Engineer: What surface does this minibinder cover on the Halobacterial output domain-containing protein from Natrinema?

The target is: MVVTTQYDPHSEQTIVSRIVETVSNLAEQEVEELPPLYDSIDPEAVERLFRQSETQELKLIFQYCGYTIRVNATGTIAVEASHQ

The starting binder is: MNEKEIKKKLKKFYKKLLDILYGHSPGSSNEEFRKKVSKLLEELGDELEEAPETTELKEAIKEAIKELKKAKKIEEFIKEIKKFLKKLKKLIK

Analyst: An acidic surface with hydrophobic patches. Binder helix 1 lies against the target's Ser17, Val20 and Val31, the following loop meets Tyr38, Asp42 and Glu44, and helix 4 faces Glu30, Glu32 and Glu33. All structures and outcomes here come from computed predictions of the interface, not measurements.

Engineer: Call the best design so far the parent. Do Tyr14Arg and Ser25Glu make it a worse binder?

Analyst: Yes, predicted binding is worse. Tyr14 hydrogen-bonds to target Glu32, and Ser25 to target Asp42 and Glu44's backbone. The variant has no reliable placement, so repulsion between Glu25 and those acids is only an inference.

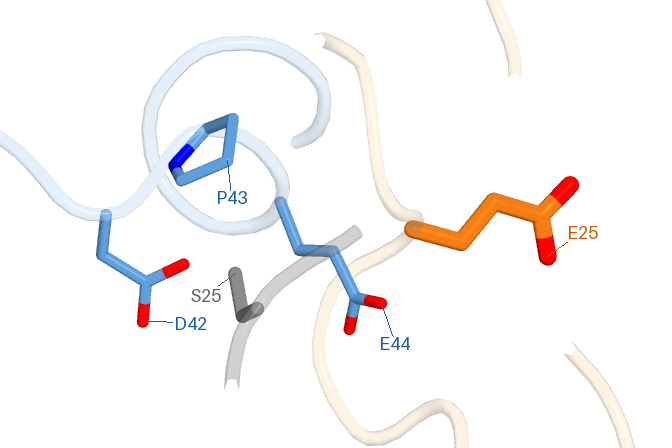
Ser25Glu overlaid on the parent's pose near target Asp42 and Glu44, with the old side chain gray, the new orange and target residues blue. Here and below, any dashes link polar atoms that lie close in one sampled model; the text follows the consensus of the predictions, so the two can differ.

Engineer: Should Leu18Trp, His24Ile, Ile78Thr and Lys82Arg increase affinity?

Analyst: No, a decrease is expected. In the parent, Leu18, Ile78 and Lys82 rest against target Val31, Tyr38 and Glu32, respectively. Tryptophan may crowd its site and threonine offers less hydrophobic surface, but the new contacts are uncertain.

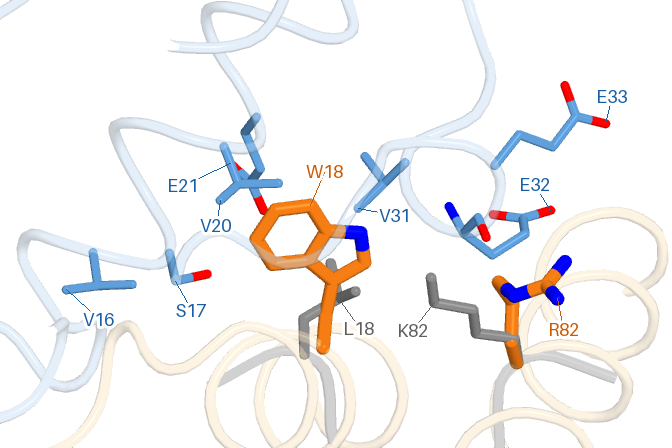
Lys82Arg and Leu18Trp overlaid on the parent's pose near target Val20, Val31 and Glu32.

Engineer: Before I order Tyr14Phe, Asp19Asn and Lys89Arg, do they hurt binding?

Analyst: No, they are predicted to help, and this becomes the parent. Phe14 trades the hydrogen bond to target Glu32 for packing against Val31. Asn19 keeps the bond to target Ser17 and adds bonds to the Glu12 and Thr14 backbone, plausibly because its amide donates hydrogens where aspartate cannot. Arg89 retains the salt bridges to target Glu30 and Glu32. The credit cannot be divided.

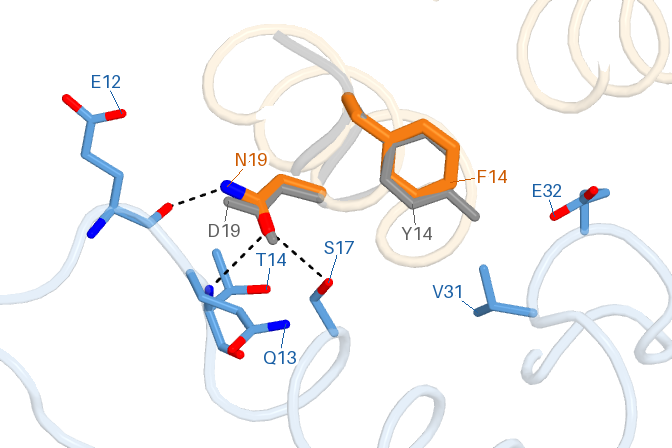
Asp19Asn and Tyr14Phe with target Glu12, Thr14, Ser17 and Val31.

Engineer: Is binding worse after Phe14Asp, Leu18Glu and Ser28Lys?

Analyst: Yes, far worse in the prediction, with no dependable pose. Phe14 and Leu18 both cover target Val31, which probably suits carboxylates poorly. Ser28's hydrogen bond to target Glu44 is also at risk.

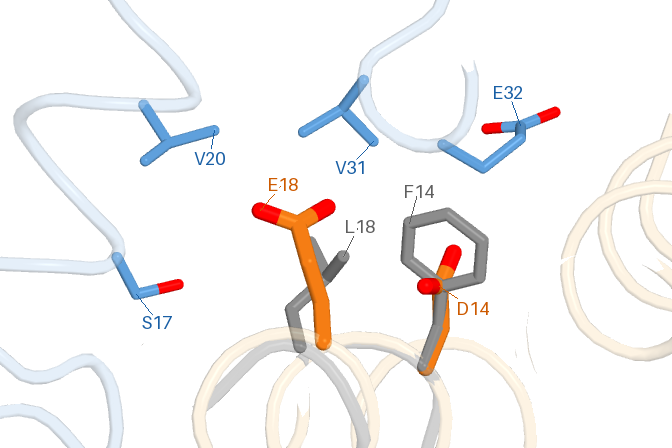
Leu18Glu and Phe14Asp overlaid on the parent's pose near target Val31 and Glu32.

Engineer: Would His24Tyr, Pro26Arg, Leu85Ile and Lys86Phe raise affinity?

Analyst: No, a large decrease is expected. Pro26 sits against target Tyr38, Leu85 against target Glu32, and Lys86 pairs with target Glu33. Losing proline's rigidity or lysine's charge could matter, though the variant's arrangement is unresolved.

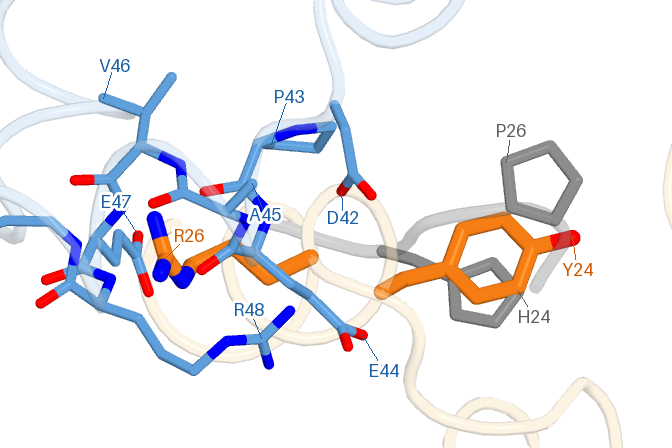
Pro26Arg and His24Tyr overlaid on the parent's pose near target Asp42, Pro43 and Glu44.

Engineer: Does Glu31Lys hurt?

Analyst: No, it is predicted to be essentially neutral, so the parent stays. Neither side chain at this helix 2 position holds a steady target contact. Elsewhere, Asn19 gains a bond to target Thr14 and Lys82 touches target Glu32, without evident benefit.

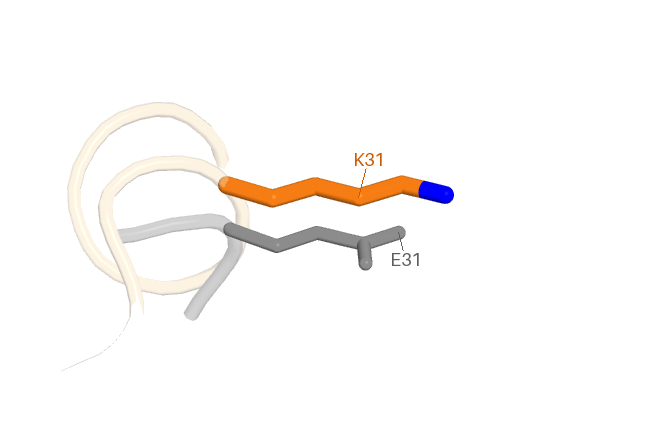
Glu31Lys, with no target residue close enough to draw.

Engineer: Is the binder worse with His24Tyr and Lys82Tyr?

Analyst: No, it is modelled to bind better, and both carry forward. His24 only grazes the target, whereas Tyr24 leans on its Tyr38, as Ile78 now does too. Tyr82 keeps the bond to target Leu34's backbone and adds packing against Glu32 and Pro36. Either ring, or both, may supply useful contact surface.

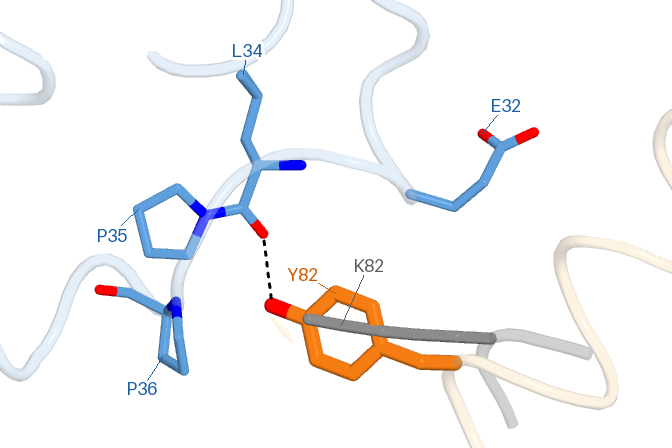
Lys82Tyr with target Glu32, Leu34 and Pro36.

Engineer: Is an increase expected from Leu18Glu, Tyr24His, Ser25Gly and Ser28Ala?

Analyst: No, a large drop is, and no trustworthy pose emerges. The loop gives up the tyrosine against target Tyr38 and the serine hydroxyls facing Asp42 and Glu44. Glu18 again puts charge where leucine covers target Val31.

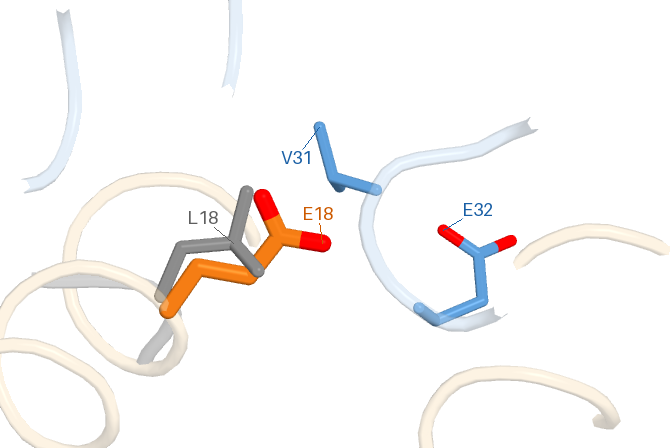
Leu18Glu overlaid on the parent's pose near target Val31 and Glu32.

Engineer: Would Phe14Met, Pro26Ile and Ile78Ser harm binding?

Analyst: Yes, predicted binding suffers greatly. Phe14 only brushes the target in this parent, while Pro26 and Ile78 both contact target Tyr38. Disrupting that cluster is a plausible cause, but the variant cannot be placed reliably.

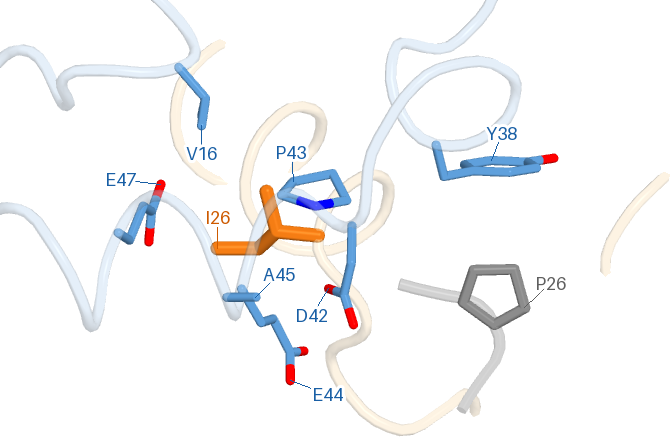
Pro26Ile overlaid on the parent's pose near target Tyr38, Asp42 and Pro43.

Engineer: Does Lys15Leu leave the binder worse than the parent?

Analyst: No, predicted binding is far better, making this the parent. Lys15, in helix 1, has no stable contact, while leucine nestles against target Glu12 and Gln13. Asn19 also gains a bond to target Thr14. This round isolates one mutation, and it suggests that nonpolar packing can serve better than opposite charge, even beside a glutamate.

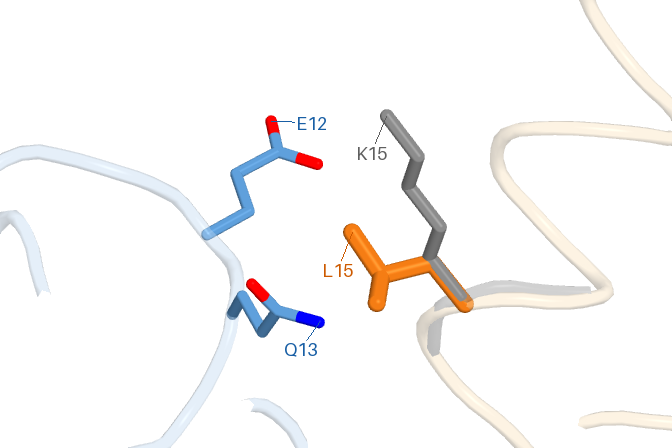
Lys15Leu with target Glu12 and Gln13.

Engineer: Should Tyr22Phe, Leu85Val and Lys93Pro strengthen binding?

Analyst: No, a large decrease is expected. Phe22 still contacts target Val20 but lacks the hydroxyl that bonds to the Val31 and Leu34 backbone. Tyr82 also loses its hold on target Leu34 and Pro36. Val85 still meets target Glu32 and Lys93 had little contact to lose, so the hydroxyl is the likeliest explanation, though not isolated.

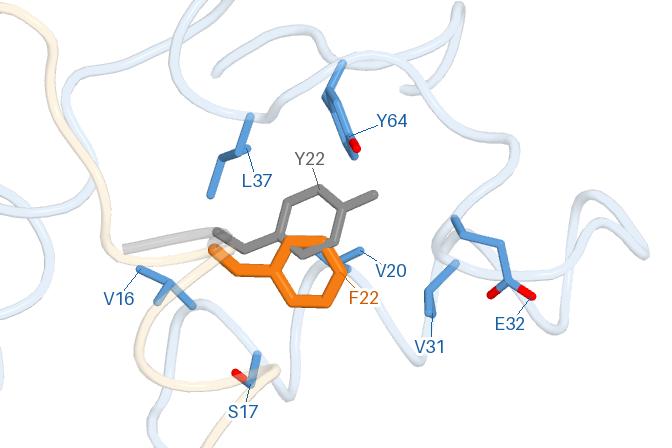
Tyr22Phe with target Ser17, Val20 and Val31.

Engineer: Do Phe14Glu, Leu18Trp, Tyr82Asn and Leu85Asn hurt?

Analyst: Yes, severely, according to the prediction. The parent's side chains cover target Val31, Glu32 and Pro36. Polar replacements and a bulky tryptophan probably spoil that fit, although their own contacts are unknown.

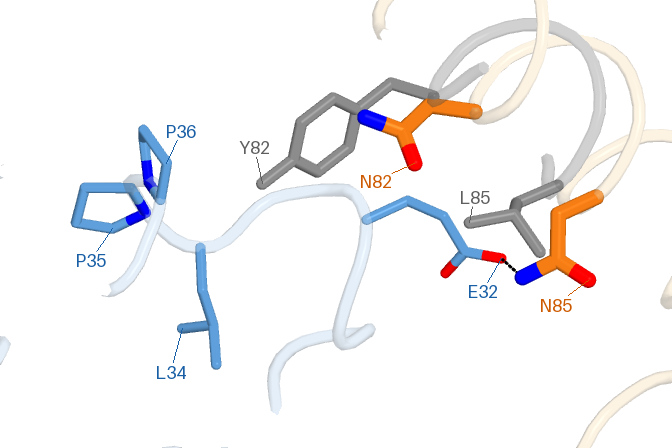
Tyr82Asn and Leu85Asn with target Glu32, Leu34 and Pro36.

Engineer: Is binding weaker after Met1Pro, Lys16Ile, Leu18Val and Ala51Ile?

Analyst: No, it is predicted to be stronger, and all four join the parent. Val18 keeps leucine's contact with target Val31, Ile16 just reaches target Glu12, and positions 1 and 51 make no lasting contact before or after. The contacts do not explain this gain.

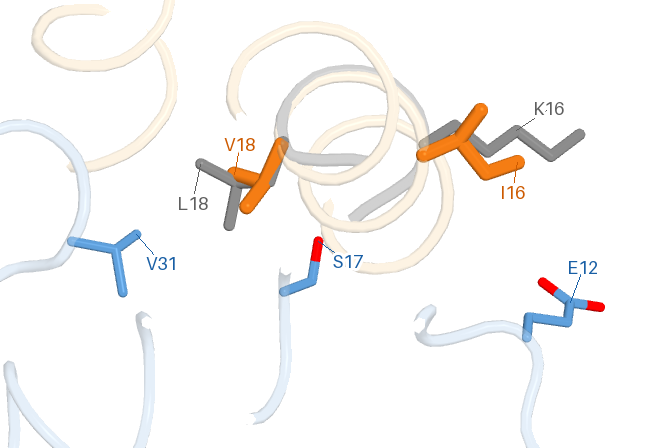
Leu18Val and Lys16Ile with target Glu12, Ser17 and Val31.

Engineer: Are Phe14Lys, Asn19His and Leu85His expected to improve affinity?

Analyst: No, a steep fall is expected, with the pose left uncertain. Asn19 hydrogen-bonds with target Glu12, Thr14 and Ser17, a network histidine may not fit. The other mutations replace hydrophobic cover over target Val31 and Glu32.

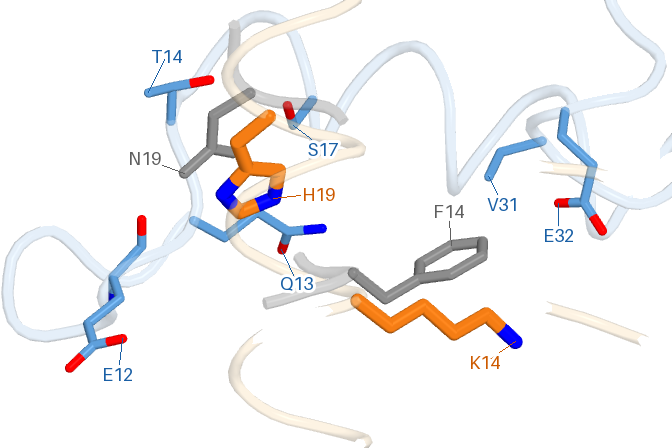
Asn19His and Phe14Lys overlaid on the parent's pose near target Thr14, Ser17 and Val31.

Engineer: Before I order Asn19Ser, Ser25Asn and Leu68His, does binding suffer?

Analyst: Yes, the computed loss is large. Ser19, probably too short for asparagine's network, merely skims target Thr14 and Ser17. Asn25 still bonds to target Asp42 and Glu44, though no longer to the latter's backbone, and position 68 stays off the interface. Leu15 also loses target Glu12, and Tyr82 loses target Pro36.

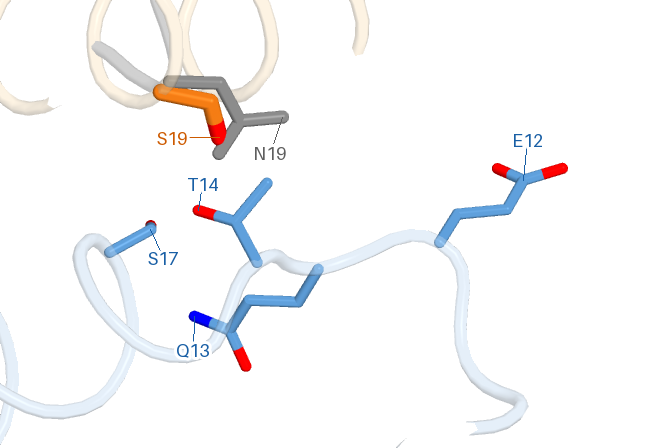
Asn19Ser with target Glu12, Thr14 and Ser17.

Engineer: Do Val18Thr, Tyr24Phe and Tyr82Arg give a worse binder?

Analyst: Yes, modelled binding is worse. Thr18 scarcely reaches target Val31, and Phe14 loses it too. Arg82 bonds to the backbone of target Glu32 and Leu34 but lacks tyrosine's packing, while Phe24 still meets target Tyr38. Lost packing seems the likely cost.

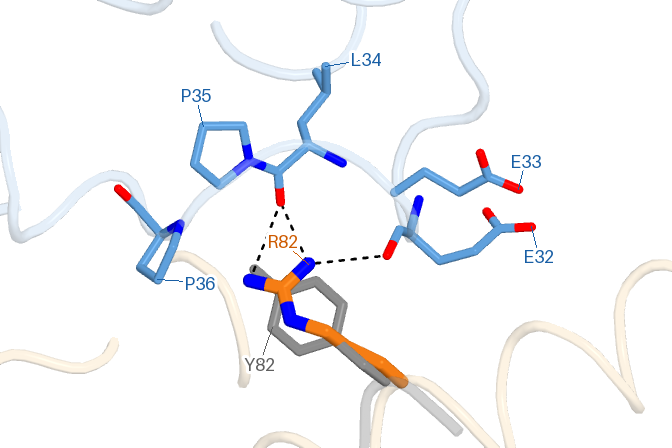
Tyr82Arg with target Glu32, Leu34 and Pro36.

Engineer: Which design is best overall?

Analyst: The one carrying Met1Pro, Tyr14Phe, Lys15Leu, Lys16Ile, Leu18Val, Asp19Asn, His24Tyr, Ala51Ile, Lys82Tyr and Lys89Arg. It is predicted to bind far better than the start, with a confidently modelled interface.

Its sequence is: PNEKEIKKKLKKFFLILVNILYGYSPGSSNEEFRKKVSKLLEELGDELEEIPETTELKEAIKEAIKELKKAKKIEEFIKEIYKFLKKLRKLIK

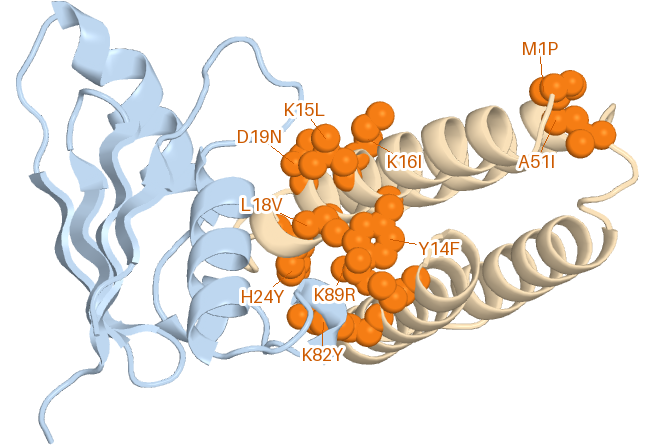
The final complex, with the target pale blue, the binder pale orange and side chains that differ from the start as orange spheres.

Engineer: What does this target want from a binder?

Analyst: In helix 1, the predictions favor hydrophobic Phe14 and Val18 over target Val31, and Leu15 against target Glu12 and Gln13, the only gain traced to a single mutation. They also favor Asn19's amide and Tyr22's hydroxyl for bonding to the target backbone.

Target Tyr38 is best covered by Tyr24, Pro26 and Ile78, with small, polar Ser25 and Ser28 facing the target's Asp42 and Glu44. In helix 4, Tyr82 and Leu85 provide packing, while Lys86 and Arg89 pair with target glutamates.

Mostly on the evidence of combined mutations, the predictions disfavor charge at binder positions 14 and 18, an acid at 25, polar replacements at 78 and 85, and giving up Asn19, Tyr22 or Pro26.